# Mutational analysis of a nanobody designed against an N-acetyltransferase domain-containing protein

The target was an N-acetyltransferase domain-containing protein from the Terrabacteria group.

Target sequence: MVGGVVVQIDLETKRNSLDLLFVDGNHKGKDLGLTIWQAIEQAYPDTEVWETHTPYFEVRNIHFYVNKCGFQIVEFFNPAHPMEHVPNFPDAELFFRFEKRMK

Starting nanobody, numbered sequentially along the chain: EVQLVESGGGLVQTGGSLRLSCTASGSIVRFMKMGWYRQVPGTQYELVAGIGLYGKISYEDSVKGRFTISRDNAKNTLYLQMNSLKPEDTGMYYCAGYNIHLRKTSWGQGTQVTVSS

Modelled complex:
Amino acid sequence: MVGGVVVQIDLETKRNSLDLLFVDGNHKGKDLGLTIWQAIEQAYPDTEVWETHTPYFEVRNIHFYVNKCGFQIVEFFNPAHPMEHVPNFPDAELFFRFEKRMK
Amino acid sequence: EVQLVESGGGLVQTGGSLRLSCTASGSIVRFMKMGWYRQVPGTQYELVAGIGLYGKISYEDSVKGRFTISRDNAKNTLYLQMNSLKPEDTGMYYCAGYNIHLRKTSWGQGTQVTVSS
Repeated sequence: MVGGVVVQIDLETKRNSLDLLFVDGNHKGKDLGLTIWQAIEQAYPDTEVWETHTPYFEVRNIHFYVNKCGFQIVEFFNPAHPMEHVPNFPDAELFFRFEKRMK
Repeated sequence: EVQLVESGGGLVQTGGSLRLSCTASGSIVRFMKMGWYRQVPGTQYELVAGIGLYGKISYEDSVKGRFTISRDNAKNTLYLQMNSLKPEDTGMYYCAGYNIHLRKTSWGQGTQVTVSS
């Protein structure tokens, strides 16, 4: 197994989500993540917006999404801007939400 | 649509243990911010234990050291192991989960936990 990807496809809104992208440890450093992502983009050409998210400390993921895949950071969840609809959860998780507009 | 189904509640004596389960469909628990909530008679809903999108775990002070939250991604199930149960732990326990893509919180139907003397 070289790597894998999990996506959520919303045919009504065409706002799709990249939930997981990973590369087998034996194939890291070969830029296979970008190759996999480009294949996903081509597989779902009707997509209007792709979104994804990662924790603030995942610097390699942030670099990959922004600098290699062309995503933009559009939202930062934090105590002053928490993820809503999770009532009384005591700690806000710090993570970025990314979008890539295709159309 | 996300569905959450709780099980594992019941009647147990003080000092006993129960394990609550919450099985999800329509979403993968690995990608959800999830928690266990309870409504003790005469009180508001309170978060008992929660697990974040990337695994950060939180507990209400009164259950620390007695309860353990966990996920089993292979079974798509969230658990709450409840040890050293006290009568004040009696209540309806709900599983709740938030899917960041859908920006919606889903709630289970609840499972009753009753702790007798």

All structures and outcomes were computed, and none was confirmed by experiment.

## CDR2 and CDR3 around target E93 and F95

The first mutant, K56->S in CDR2, ranked better than the starting nanobody and became the working design. The starting nanobody could not be placed reliably on the target, whereas S56 lay against target loop residue E93 and hydrogen-bonded to it through both backbone and side chain. The small polar residue may have helped this sequence settle, but there was no earlier pose for comparison.

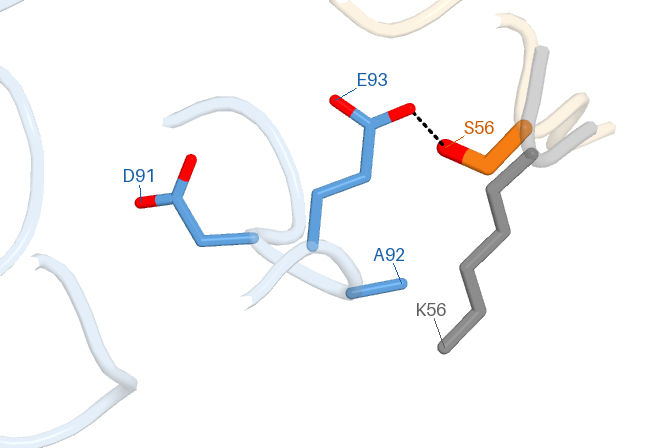
K56->S beside target D91, A92 and E93, with the old side chain in gray, the new one in orange and target residues in blue. Each close-up shows one of several predicted models, with close polar atoms joined by dashes; a bond that most other predictions lack is treated as absent in the text.

With Y54->R + I100->R, the modelled interface deteriorated sharply, and no reliable pose remained. In the working design, CDR2 residue Y54 hydrogen-bonded to target H53, T54 and E93 and packed against P55 and F95, while CDR3 residue I100 rested on target H53, F77, M83 and F95. Charged arginines probably suited these largely apolar surfaces poorly, although either mutation could have caused the loss.

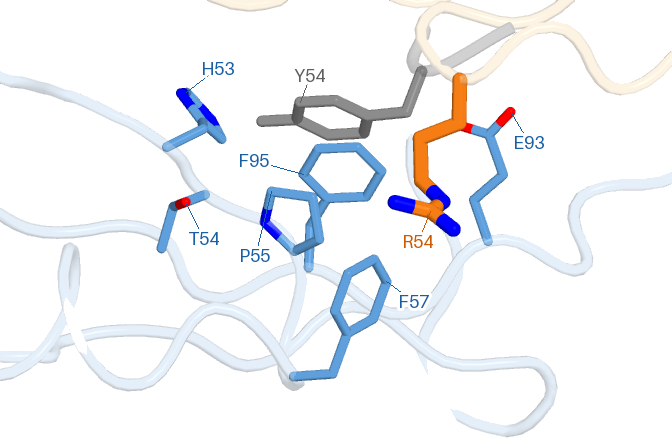
Y54->R with target H53, T54, P55, F57, E93 and F95.

Y54->Q + R103->T also ranked far worse, leaving the binder without a dependable placement. Glutamine could offer hydrogen bonds but no ring to lay against target P55 and F95, and threonine could not replace the salt bridge from CDR3 residue R103 to target E75. The two effects were not separated.

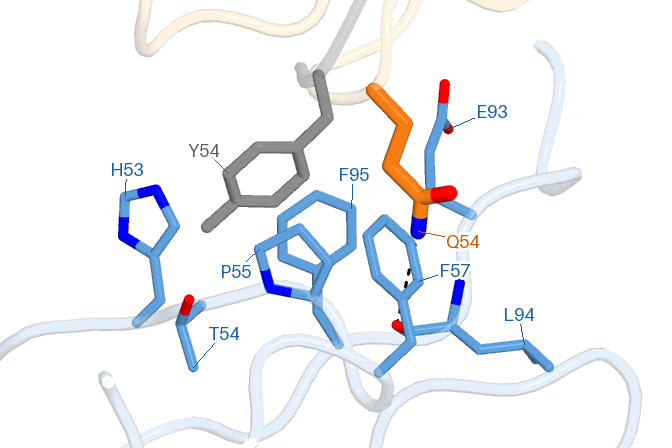
Y54->Q among target H53, T54, P55, F57 and E93 to F95.

## The CDRs along the target loop from M83 to E93

M32->V + Y98->F improved the modelled interface, and both mutations were carried forward. In CDR1, M32 had made no steady contact, whereas V32 packed against target H53 and M83. In CDR3, the ring at position 98 lost its hydroxyl and shifted from target M83, E84 and H85 to H85 and V86. Binder V29, R30 and Y45 gained contacts as F31 lost its own. A better apolar fit was plausible, but neither mutation could be credited alone.

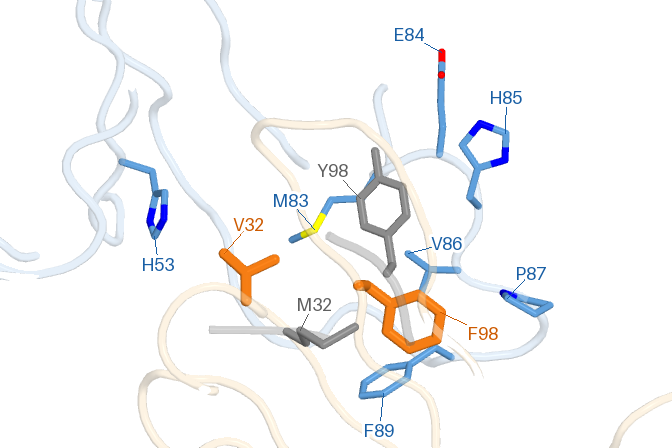
M32->V + Y98->F with target H53, M83 to P87 and F89.

S56->P ranked about the same as the working design and was not kept. Proline still touched target E93 but made neither of the serine's hydrogen bonds, while binder I100 gained contact with target H53. Those bonds therefore seemed dispensable in this background.

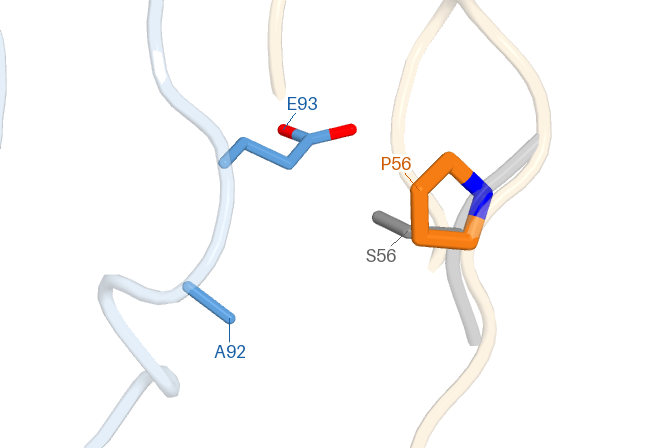
S56->P next to target A92 and E93.

The CDR2 pair S56->K + S58->L was expected neither to help nor to hurt, and was set aside. Lysine lay against target A92 and E93 without the serine's hydrogen bonds. Leucine reached target F89, whereas S58 had only grazed target P90. Added packing may have offset the lost bonds, and lysine at position 56 was evidently compatible with this pose.

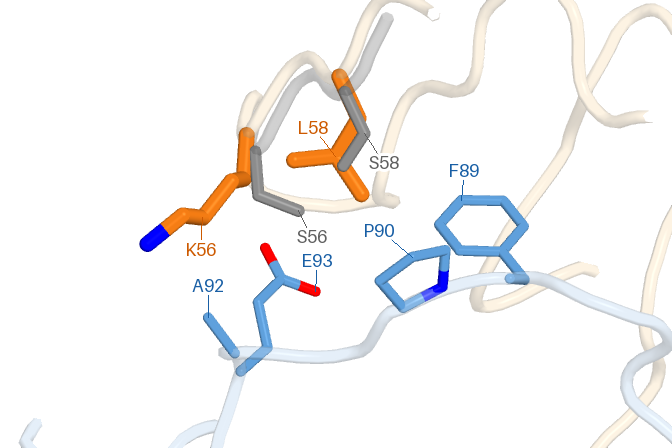
S56->K + S58->L alongside target F89, P90, A92 and E93.

K33->Y + S58->N ranked worse. CDR1 residue K33 had packed on target M83 and F89 and formed a salt bridge with D91; tyrosine contacted target P90 and E93 instead. Binder N58 also met P90, but framework residues Y45 and L47 lost their contacts with target N88 and F89. Removing the charge partner of an acidic loop residue was a likely cost, though it was not tested alone.

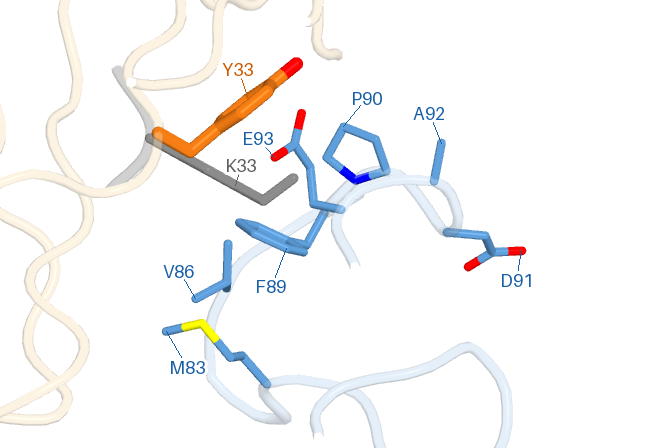
K33->Y with target M83, V86 and F89 to E93.

M34->I + Y54->P was expected to hurt severely, and the binder could no longer be positioned with confidence. CDR1 residue M34 had only brushed target F89, whereas Y54 had engaged target H53, T54, P55, E93 and F95. Proline, which lacks an aromatic ring and constrains the backbone, was therefore the more likely cause.

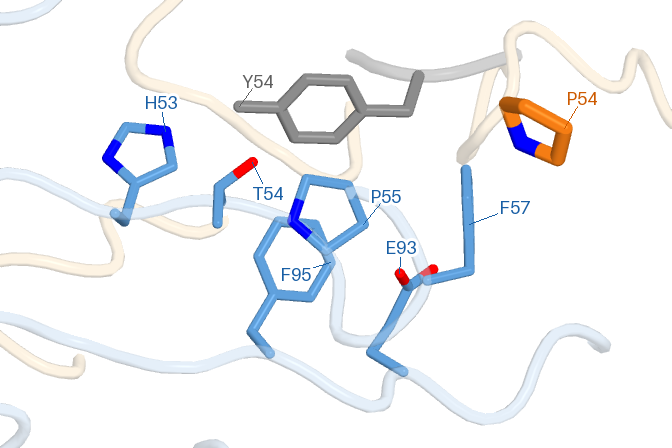
Y54->P amid target H53, T54, P55, F57, E93 and F95.

## CDR1 and neighboring positions at the target's strands and loop

R30->S + L53->M left the ranking essentially unchanged and was not adopted. In CDR1, serine kept the arginine's contact with target Q8 and added a hydrogen bond to D19. In CDR2, methionine packed against target H53, which leucine had scarcely reached. The contacts did not explain why these additions brought no gain.

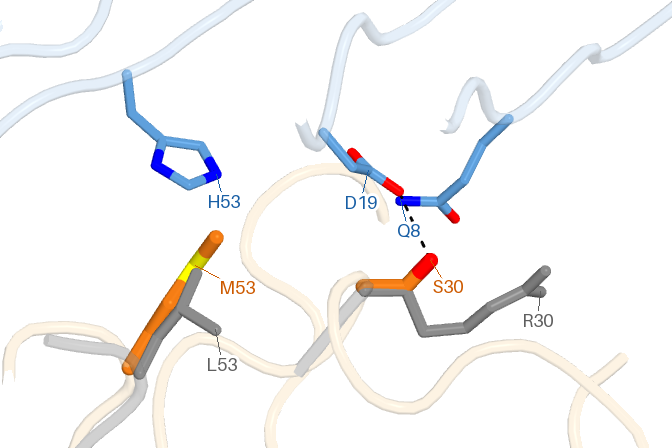
R30->S + L53->M with target Q8, D19 and H53.

After G50->I + S56->T in CDR2, the modelled interface deteriorated. Isoleucine made fuller contact with target F89 than glycine had, and threonine stayed against target E93 without hydrogen-bonding to it. The salt bridge from binder K33 to target D91 disappeared, as did the backbone bond from binder Y45 to target N88. Since proline had shed the bonds at position 56 harmlessly, the added bulk may instead have disturbed the fit of the target loop.

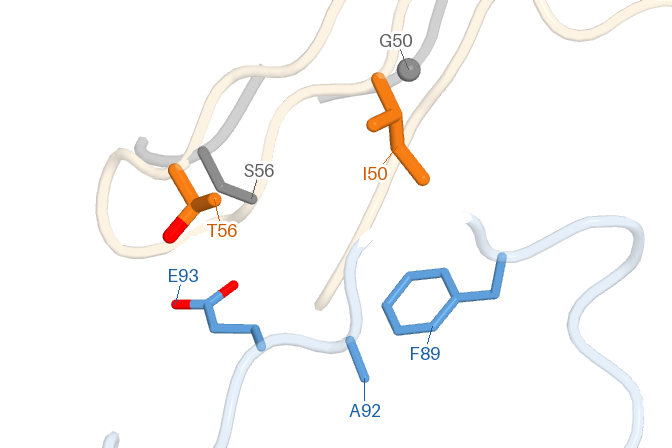
G50->I + S56->T near target F89, A92 and E93.

V29->F + N99->E ranked far better and became the working design. In CDR1, valine had touched target V6 and L20, while phenylalanine packed on L20 alone. In CDR3, glutamate preserved the asparagine's hydrogen bond to target Q8 and added a backbone bond to target H85. Binder R30 also gained a bond to Q8, and binder R103 and T105 settled against H85, although T105 lost its hydrogen bond there. A larger apolar group on the strand and a better-seated CDR3 could both have contributed.

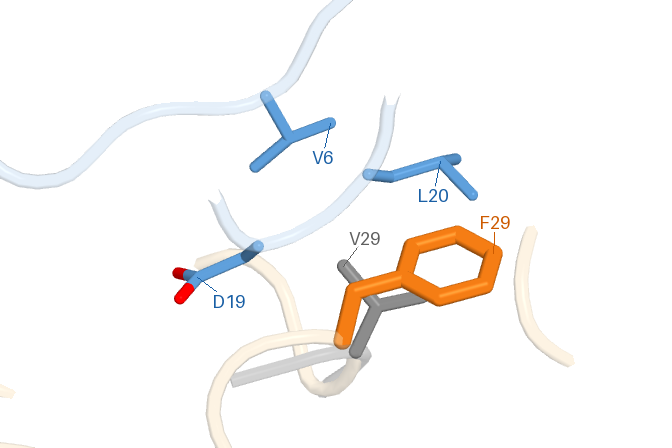
V29->F beside target V6, D19 and L20.

G52->H + S56->A made no appreciable difference to the ranking and was not retained. Glycine had hardly touched target E93, whereas histidine packed against F89, A92 and E93 and bonded to the A92 backbone. Alanine kept the serine's backbone bond to target E93 but not its side-chain bond, and binder Y54 lost its packing there. This part of CDR2 appeared to tolerate an exchange of contacts.

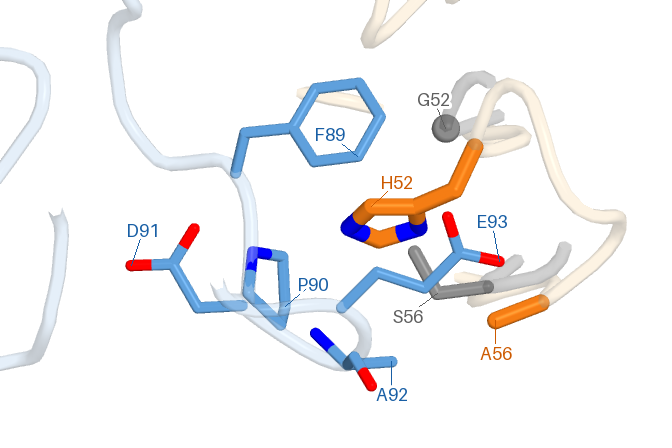
G52->H + S56->A along target residues F89 to E93.

For F29->L + L102->S, the modelled interface deteriorated markedly. L29 still met target L20. CDR3 residue L102 had only skimmed target D10, T13, R15 and E51, and serine made no lasting contact. Its neighbor H101, however, lost its packing on target R15 and N16. The direct contacts did not account for so large a drop; the smaller residue at position 29 or weaker support for CDR3 may have been responsible.

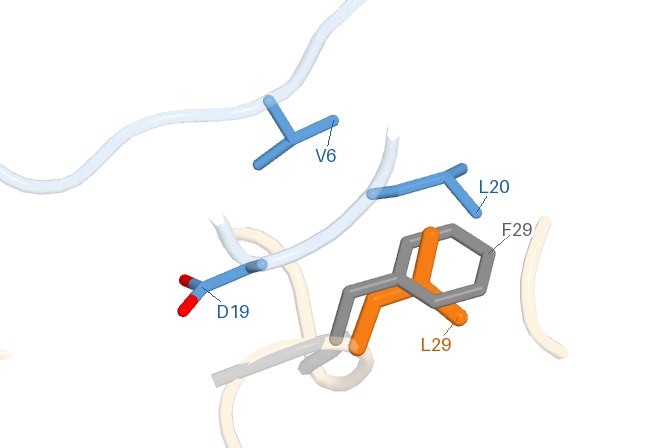
F29->L with target V6, D19 and L20.

## CDR3 between target Q8, E75 and H85

The single mutation E99->V was expected to hurt. Valine retained the backbone bond to target H85 but could not hydrogen-bond to Q8 through its side chain, and binder H101 lost its contacts with target R15 and N16. Both asparagine and glutamate had bonded to Q8, suggesting that a polar side chain here helped hold CDR3 against the target's strands.

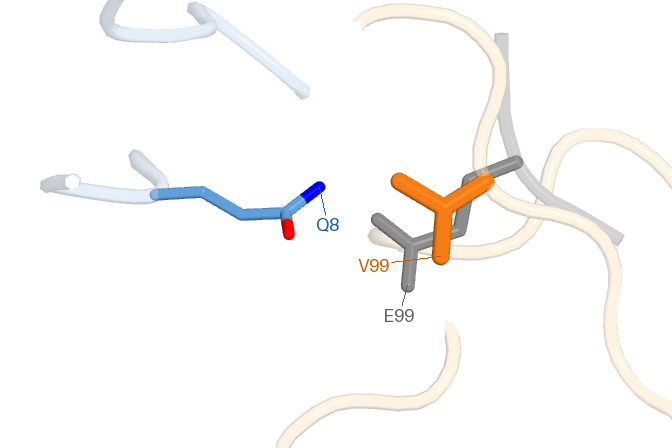
E99->V opposite target Q8.

F98->N ranked far worse. Phenylalanine had covered target V86 and P87, whereas asparagine reached only V86. Binder E99 also lost its bond to target Q8, and binder R103 and T105 no longer packed on target H85. A small polar residue seemed a poor substitute for a ring on this apolar stretch, with effects that spread along CDR3.

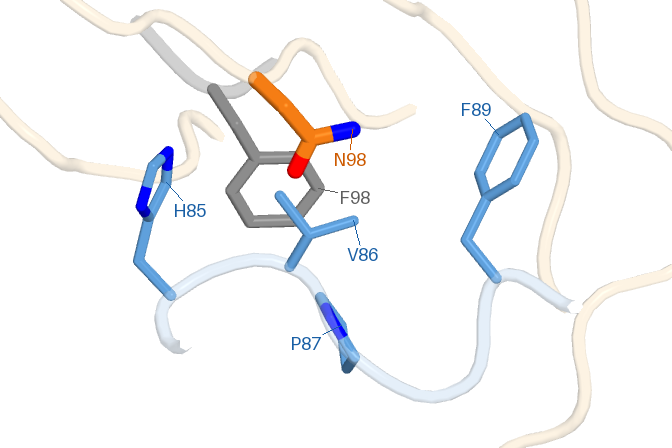
F98->N with target H85, V86, P87 and F89.

R103->Y caused the modelled interface to deteriorate substantially. Arginine had formed a salt bridge with target E75, despite lying near the positive charge of target R97. Tyrosine hydrogen-bonded to both and packed on target F77 and H85, but binder F98 lost contact with target P87, and binder E99 lost its backbone bond to H85. The neutral contacts apparently could not make up for the missing salt bridge and the altered seating of CDR3.

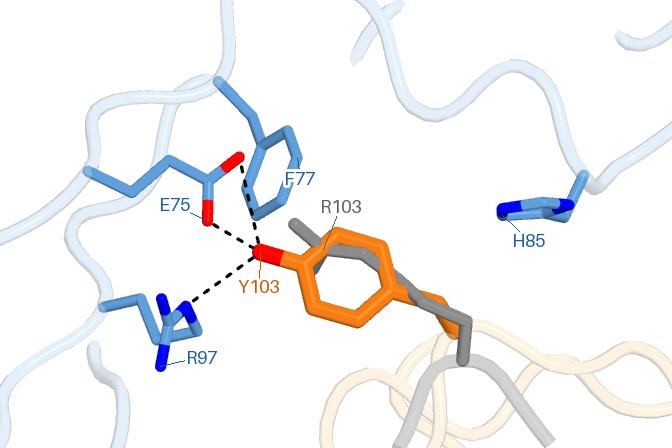
R103->Y among target E75, F77, H85 and R97.

## CDR2 near target H53 and the edges of the interface

Y54->E + S56->D ranked far worse and yielded no trustworthy pose. The pair removed the ring that had lain on target P55 and F95 and put two negative charges at positions that had contacted target E93. Lost packing and charge repulsion were both plausible causes.

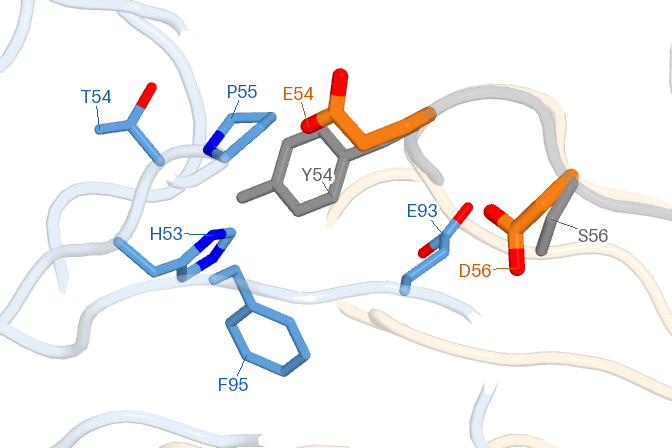
Y54->E + S56->D laid onto the working design's pose, with target H53, T54, P55, E93 and F95.

L53->K + S58->F was expected to help, and both mutations entered the working design. Leucine had made only glancing contacts, but lysine hydrogen-bonded to target H53 and the D19 backbone, and through its own backbone to target E93. Phenylalanine packed on target P90, which serine had barely reached. Binder Y54 gained contact with target E58 while giving up a bond to H53 and packing on T54 and E93. The gain could have come from the new polar bonds, the ring on proline, or both.

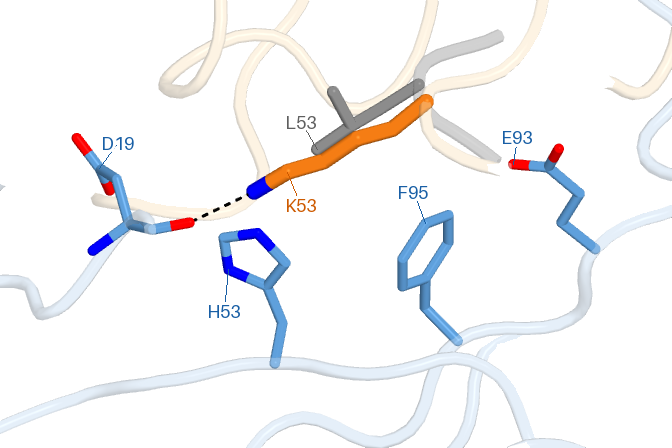
L53->K with target D19, H53, E93 and F95.

M34->F + K104->L ranked about level with the working design and was not carried forward. Like methionine, F34 stayed at the fringe of target F89. In CDR3, leucine gave up the lysine's hydrogen bond to target Q8 and only brushed H85. That bond may have mattered little because binder R30 and E99 also engaged Q8.

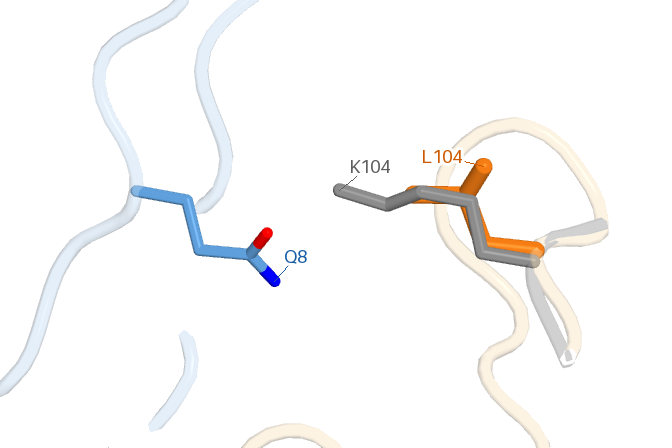
K104->L near target Q8.

## The interface as a whole

The best design carried V29->F + M32->V + L53->K + K56->S + S58->F + Y98->F + N99->E. It ranked far better than the starting nanobody, and its interface was predicted with confidence.

Final sequence: EVQLVESGGGLVQTGGSLRLSCTASGSIFRFVKMGWYRQVPGTQYELVAGIGKYGSIFYEDSVKGRFTISRDNAKNTLYLQMNSLKPEDTGMYYCAGFEIHLRKTSWGQGTQVTVSS

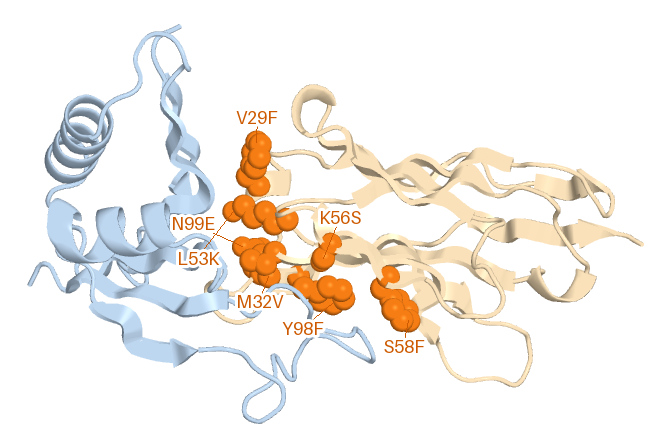
The whole final complex, with the target in pale blue, the binder in pale orange and side chains that differ from the start as orange spheres.

The predictions favored aromatic and apolar side chains over the target's hydrophobic patches. Binder Y54 lay on target P55, F57 and F95, binder F98 on target V86 and P87, and binder V32 and I100 on target H53, M83 and F95. Binder F29 on target L20 and F58 on target P90 extended this pattern, although each arrived with a second mutation.

Around these patches, the predictions favored matched polar partners: positive K33 and R103 opposite target D91 and E75, a hydrogen-bonding side chain at position 99 for target Q8, and possibly K53 between target D19 and H53. The packing of binder H101 on target R15 and N16 also appeared worth preserving.

The predictions disfavored replacing the ring at binder position 98 with a small polar group, making position 99 apolar, or trading the R103 salt bridge for neutral contacts. Every mutant lacking Y54 lost its pose, though each also carried another mutation. Paired mutations likewise cautioned against bulk at position 50, an acid facing target E93, arginine at 100, and smaller residues at 29 and 102. Position 56 accepted several side chains once a pose was established, and extra contacts alone did not reliably improve the modelled interface.